Engineer: The target is a fimbrial-type adhesion domain-containing protein from the Vibrio harveyi group: MKSMIRFNAYISLFLFSFSFHSFAVDMNFKGELLDSPCIIDPNNSDIDVTLRDIPALNMNYLPGKSVEMPFQIKLINCNLNQAGAISIYFNGETEEGMGNLQHKYLKVSGQNEGKIGLGVLDEQGELVTIGEGDSGYPIEINDENITVNFSAFIKSTPDALENKSVVADNYSARATFEVRYE

The starting design is a 70-residue minibinder: MVKVYPPEFDPEYNEAIYDLEVKGHKVVAYRNLFRLPPGREDYQIDADPEAFEYREEIYEALGERVAAEQ

Where do they meet?

Analyst: Mostly along the target's loops from Thr50 to Pro70, which present charged residues such as Arg52 and Glu68 among nonpolar ones such as Pro63 and Val67. Every structure and outcome here is computed, not measured. Each variant is compared with the reference, the best design so far.

Engineer: Is binding to the target diminished in the R40Y variant?

Analyst: Yes, it is predicted to be diminished. The binder's loop residue Arg40 rests against the target's Pro63, and with tyrosine no reliable pose emerges. A rigid ring may fit there less readily than a flexible, charged chain.

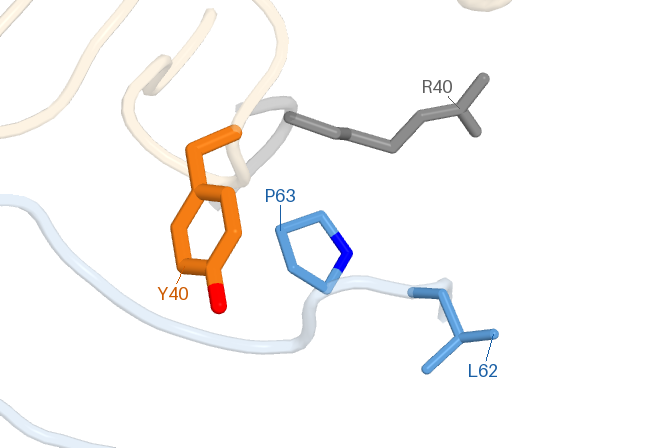
R40Y overlaid on the reference pose near the target's Leu62 and Pro63, with the old side chain gray, the new one orange and target residues blue. Only one of the repeated predictions is pictured each time, with dashes for its possible hydrogen bonds; the text counts only contacts that most of the models share.

Engineer: Tell me whether E15D leaves the binder binding better or worse than the reference.

Analyst: Better, by prediction, so it becomes the reference. Glu15, in the binder's second strand, lies against the target's Arg52 and forms a salt bridge with it. Aspartate keeps only the bridge, while the binder's Asp46 gains contact with the target's Pro55. The shorter acid may let the partners settle together differently.

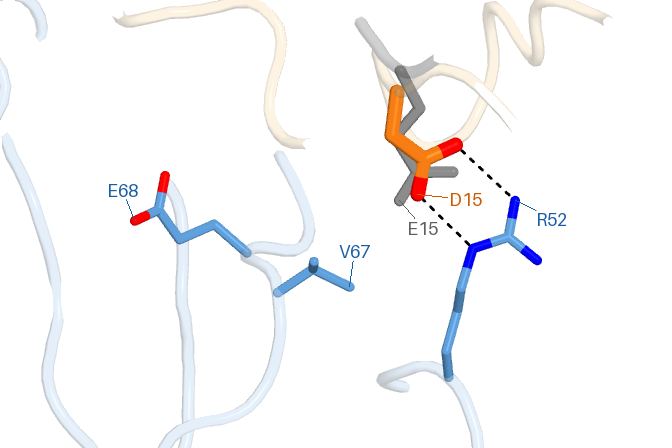
E15D with the target's Arg52, Val67 and Glu68.

Engineer: Could you help me understand how Y13L affects recognition of the target?

Analyst: Predicted recognition suffers badly. The binder's loop residue Tyr13 lies against the target's Arg52 and Met69, and the leucine variant has no dependable pose. A broad aromatic ring probably covers both side chains in a way leucine cannot.

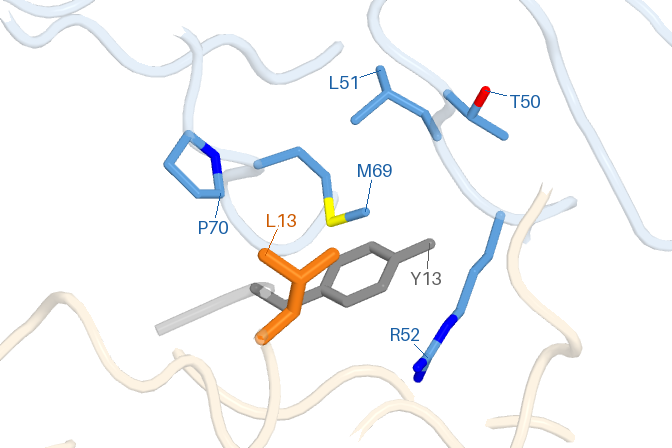
Y13L with the target's Thr50, Leu51, Arg52, Met69 and Pro70.

Engineer: What does F34T do to affinity?

Analyst: It raises predicted affinity, and joins E15D in the reference. The binder's loop residue Phe34 presses against the target's Glu68, whereas threonine only grazes it. A small polar group is plausibly a better neighbour for a carboxylate than a greasy ring.

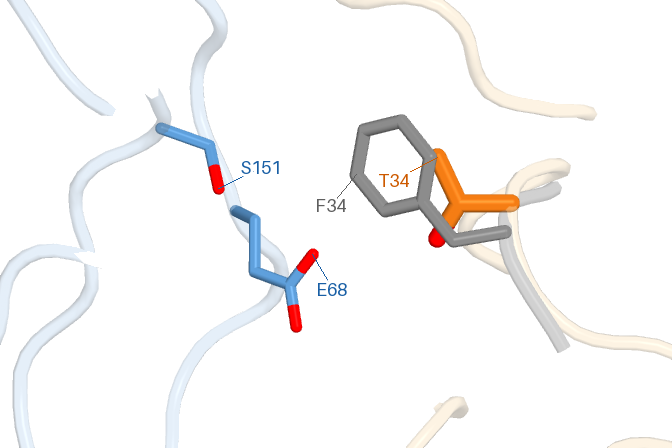
F34T with the target's Glu68 and Ser151.

Engineer: Might D10E make this a weaker binder?

Analyst: Yes, much weaker in the prediction. Asp10, in the binder's first strand, forms a salt bridge with the target's Arg52, and glutamate leaves the placement uncertain. Since the charge is unchanged, the extra methylene probably upsets the geometry.

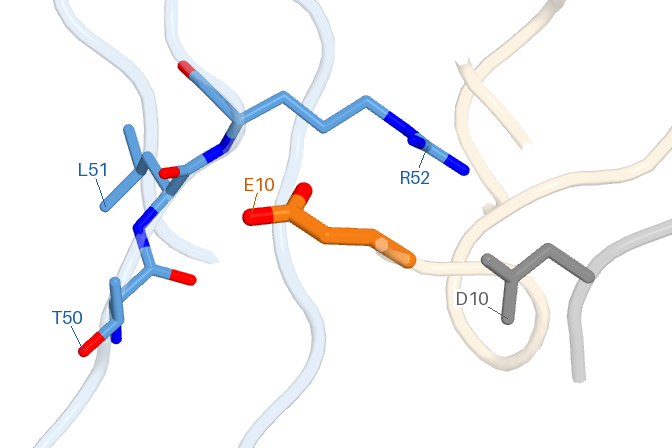
D10E overlaid on the reference pose near the target's Thr50, Leu51 and Arg52.

Engineer: Is binding diminished with E12D?

Analyst: No, predicted binding is about the same, and the reference stays. Either acid in this binder loop only brushes the target's Met69 and Pro70, so length seems to matter little.

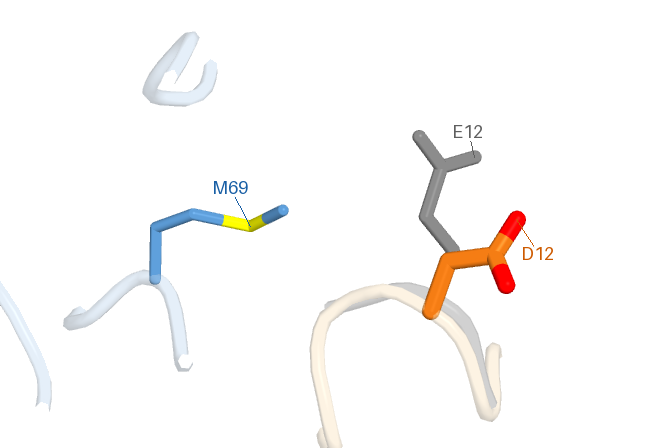
E12D beside the target's Met69.

Engineer: Tell me whether I17V/R35P/R40E/E41G binds better or worse.

Analyst: Far worse, as modelled. In the binder's loop, Pro35 gives up arginine's salt bridge with the target's Glu68, though it also removes a like-charge approach to Lys65. Positions 40 and 41 both lose contact with the target's Pro63, with Glu40 only skimming Lys65 and Lys155 and Gly41 keeping the backbone hydrogen bond to Lys65.

Strand position 17 remains marginal to the target's Arg52, and the binder's Tyr13 loses contact with the target's Leu51. The loop losses could explain the drop, but no single substitution can be blamed.

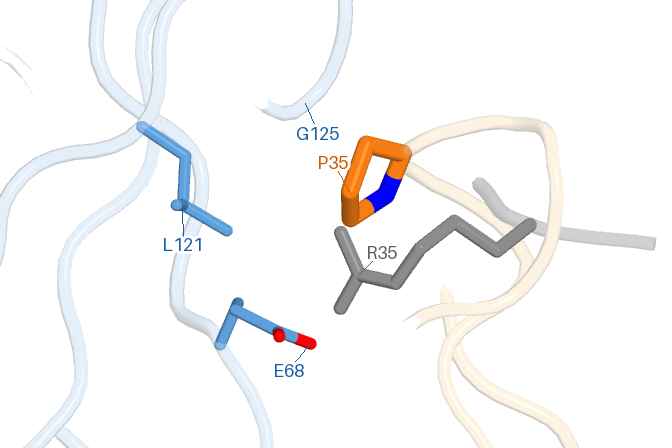
R35P with the old binder overlaid on the new pose, near the target's Glu68, Leu121 and Gly125.

Engineer: How does N32R/R40V/D46M/R55W affect recognition?

Analyst: Computed recognition falls sharply, with no trustworthy pose. In the reference, the binder's Asn32 touches the target's Val67 and Glu68 and hydrogen-bonds to the Glu68 backbone. Its Arg40, Asp46 and Arg55 meet the target's Pro63, Pro55 and Tyr61, respectively. Four contact points change together, so their effects cannot be separated.

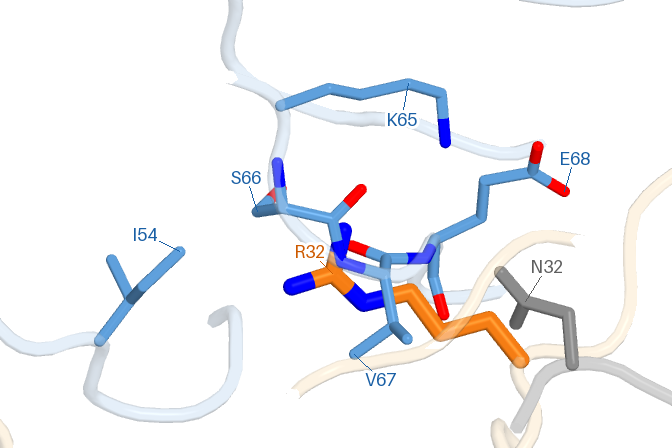
N32R overlaid on the reference pose near the target's Ile54 and Lys65 through Glu68.

Engineer: What does Q44L do to affinity?

Analyst: It lowers predicted affinity greatly. Gln44, in the binder's fourth strand, hydrogen-bonds to the backbone of the target's Asp53 and Val67 while nestling against Ile54 and Val67. Leucine yields no convincing pose, presumably because its side chain cannot make those bonds.

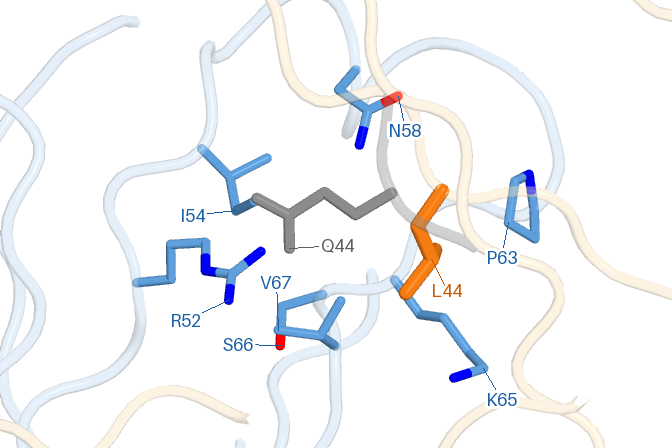
Q44L with target residues including Arg52, Ile54, Asn58 and Val67.

Engineer: I was wondering whether N32H makes a weaker binder.

Analyst: Yes, it is expected to be far weaker. Histidine in this binder loop still touches the target's Glu68, but loses asparagine's hydrogen bond to that backbone and its contact with Val67. The ring may be too bulky to place a polar group usefully.

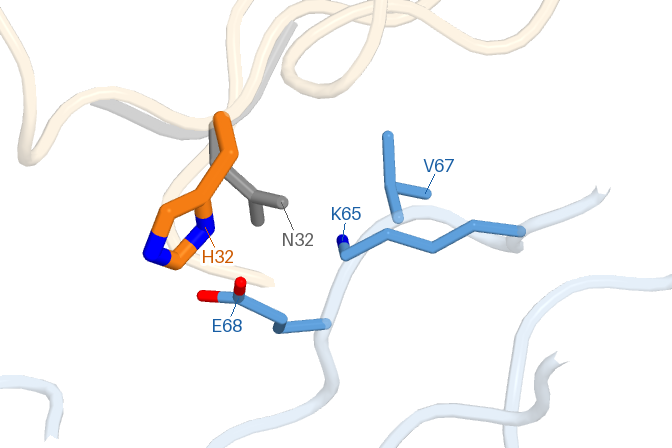
N32H with the target's Lys65, Val67 and Glu68.

Engineer: Is binding diminished in N32L/D46V/F52L/R55N?

Analyst: Yes, predicted binding is greatly diminished, and the pose is unresolved. The binder's Leu32 cannot offer a side-chain hydrogen bond, and Val46 replaces the aspartate beside the target's Pro55. In the binder's helix, Phe52 normally covers the target's Leu57, Asn58 and Tyr61, with Arg55 also against Tyr61. Smaller residues may leave that patch exposed, though nothing isolates the cause.

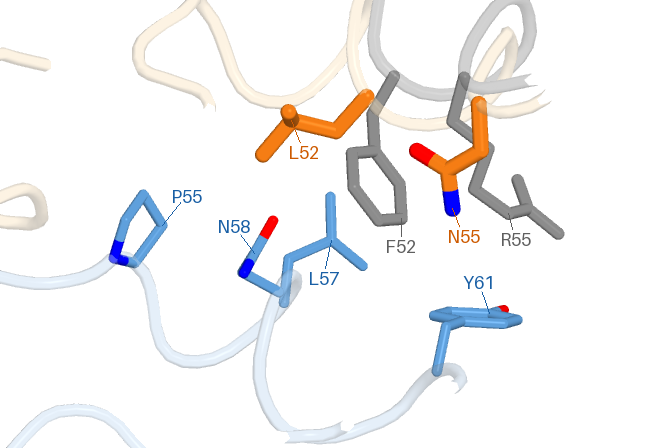
F52L/R55N overlaid on the reference pose near the target's Pro55, Leu57, Asn58 and Tyr61.

Engineer: Tell me whether Q44E binds better or worse.

Analyst: Much worse, by prediction. The binder's Glu44 retains contact with the target's Ile54 and Val67, adds Asn58, and keeps a hydrogen bond to the Val67 backbone, but loses the one to Asp53. Glutamine's amide both donates and accepts hydrogen bonds, while a carboxylate only accepts. Together with leucine's result, that suggests the site needs both abilities.

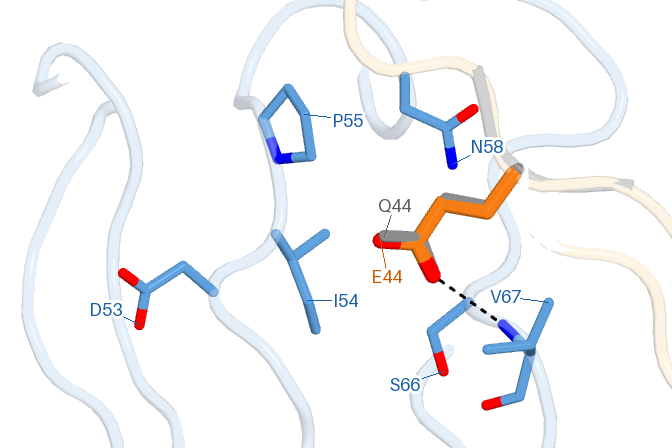
Q44E with the old binder overlaid on the new pose, near target residues including Asp53, Ile54, Asn58 and Val67.

Engineer: Help me understand what N14W does to recognition.

Analyst: Modelled recognition suffers severely, with no credible pose. Asn14, in the binder's second strand, has only glancing contact with the target's Pro70, which hardly explains such a loss. Tryptophan might crowd the interface or disturb the strand.

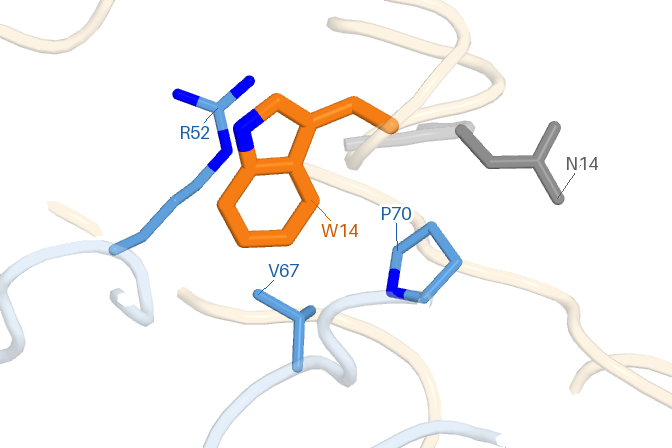
N14W overlaid on the reference pose near the target's Arg52, Val67 and Pro70.

Engineer: What does R40K do to affinity?

Analyst: Nothing meaningful; predicted affinity holds steady, and the reference keeps Arg40. Lysine makes lighter contact with the target's Pro63. Given tyrosine's result, a flexible, positive side chain may matter more here than close packing.

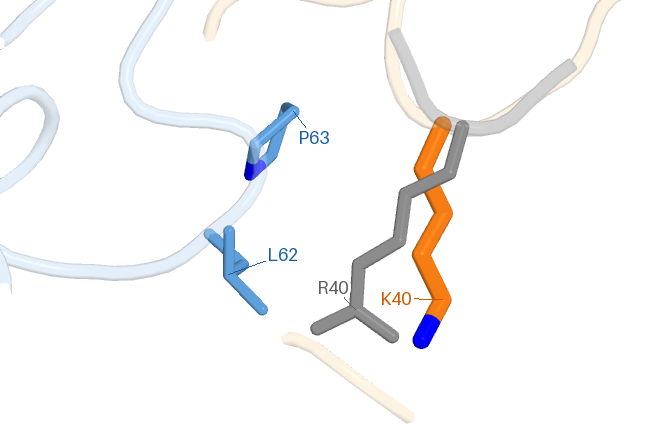
R40K with the target's Leu62 and Pro63.

Engineer: Might E12D/I17V/N32S/L36D make a weaker binder?

Analyst: Not weaker; it is predicted to be stronger, and all four enter the reference. The binder's Ser32 hydrogen-bonds to the target's Glu68, replacing asparagine's backbone bond and its packing against Val67 and Glu68. Binder positions 12 and 17 remain peripheral, position 36 has no stable target contact either way, and Tyr13 loses contact with the target's Leu51.

A small hydroxyl plausibly suits Glu68, but serine is not tested alone. With only E12D known to be roughly neutral by itself, the gain belongs to the group.

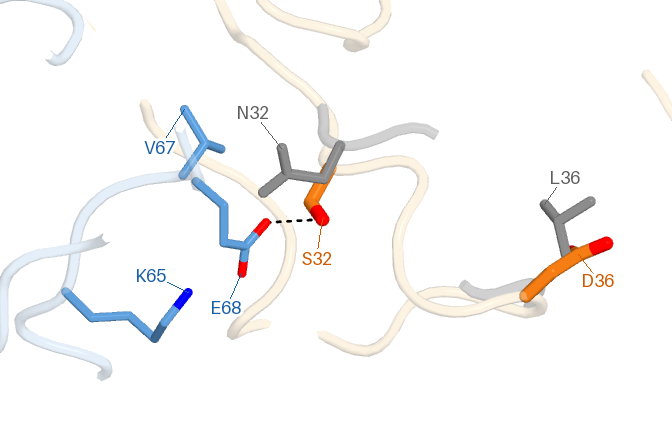
N32S/L36D with the target's Lys65, Val67 and Glu68.

Engineer: Is binding diminished by D10E on this reference?

Analyst: Yes, predicted binding again drops steeply. The binder's Asp10 bridges to the target's Arg52, and glutamate gives no reliable pose. The same result in both backgrounds strengthens the inference that the acid's length matters.

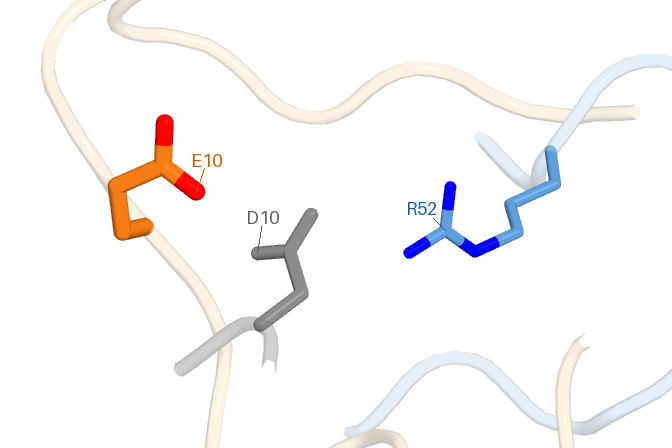
D10E overlaid on the reference pose near the target's Arg52.

Engineer: Which design comes out best overall?

Analyst: The one carrying E12D/E15D/I17V/N32S/F34T/L36D, with a confidently modelled interface and predicted binding far better than the start: MVKVYPPEFDPDYNDAVYDLEVKGHKVVAYRSLTRDPPGREDYQIDADPEAFEYREEIYEALGERVAAEQ

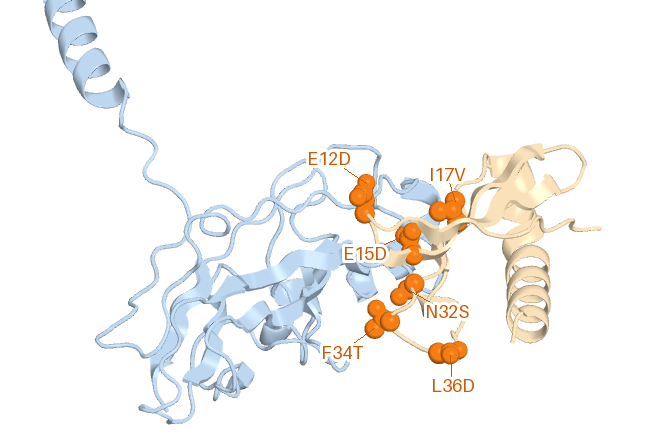
The final complex, with the target pale blue, the binder pale orange and side chains that differ from the start as orange spheres.

Engineer: What does this target want from a binder?

Analyst: The predictions favor short acids at binder positions 10 and 15 and an aromatic ring at 13, gathered with Tyr30 around the target's Arg52. They favor glutamine at 44, linking the target's Asp53 and Val67 backbones. Beside the target's Glu68 they favor small polar residues, with the binder's Ser32 and Thr34 both hydrogen-bonding to it in the final model, though serine's support comes from a combined variant.

Arginine or lysine suits binder position 40. The binder's Phe52 and Arg55 cover the target's Tyr61 patch, but are never varied alone. The predictions argue against lengthening the acid at 10, leucine at 13, swapping the amide at 44 for an acid or a hydrocarbon, and bulky rings at 14, 32, 34 or 40.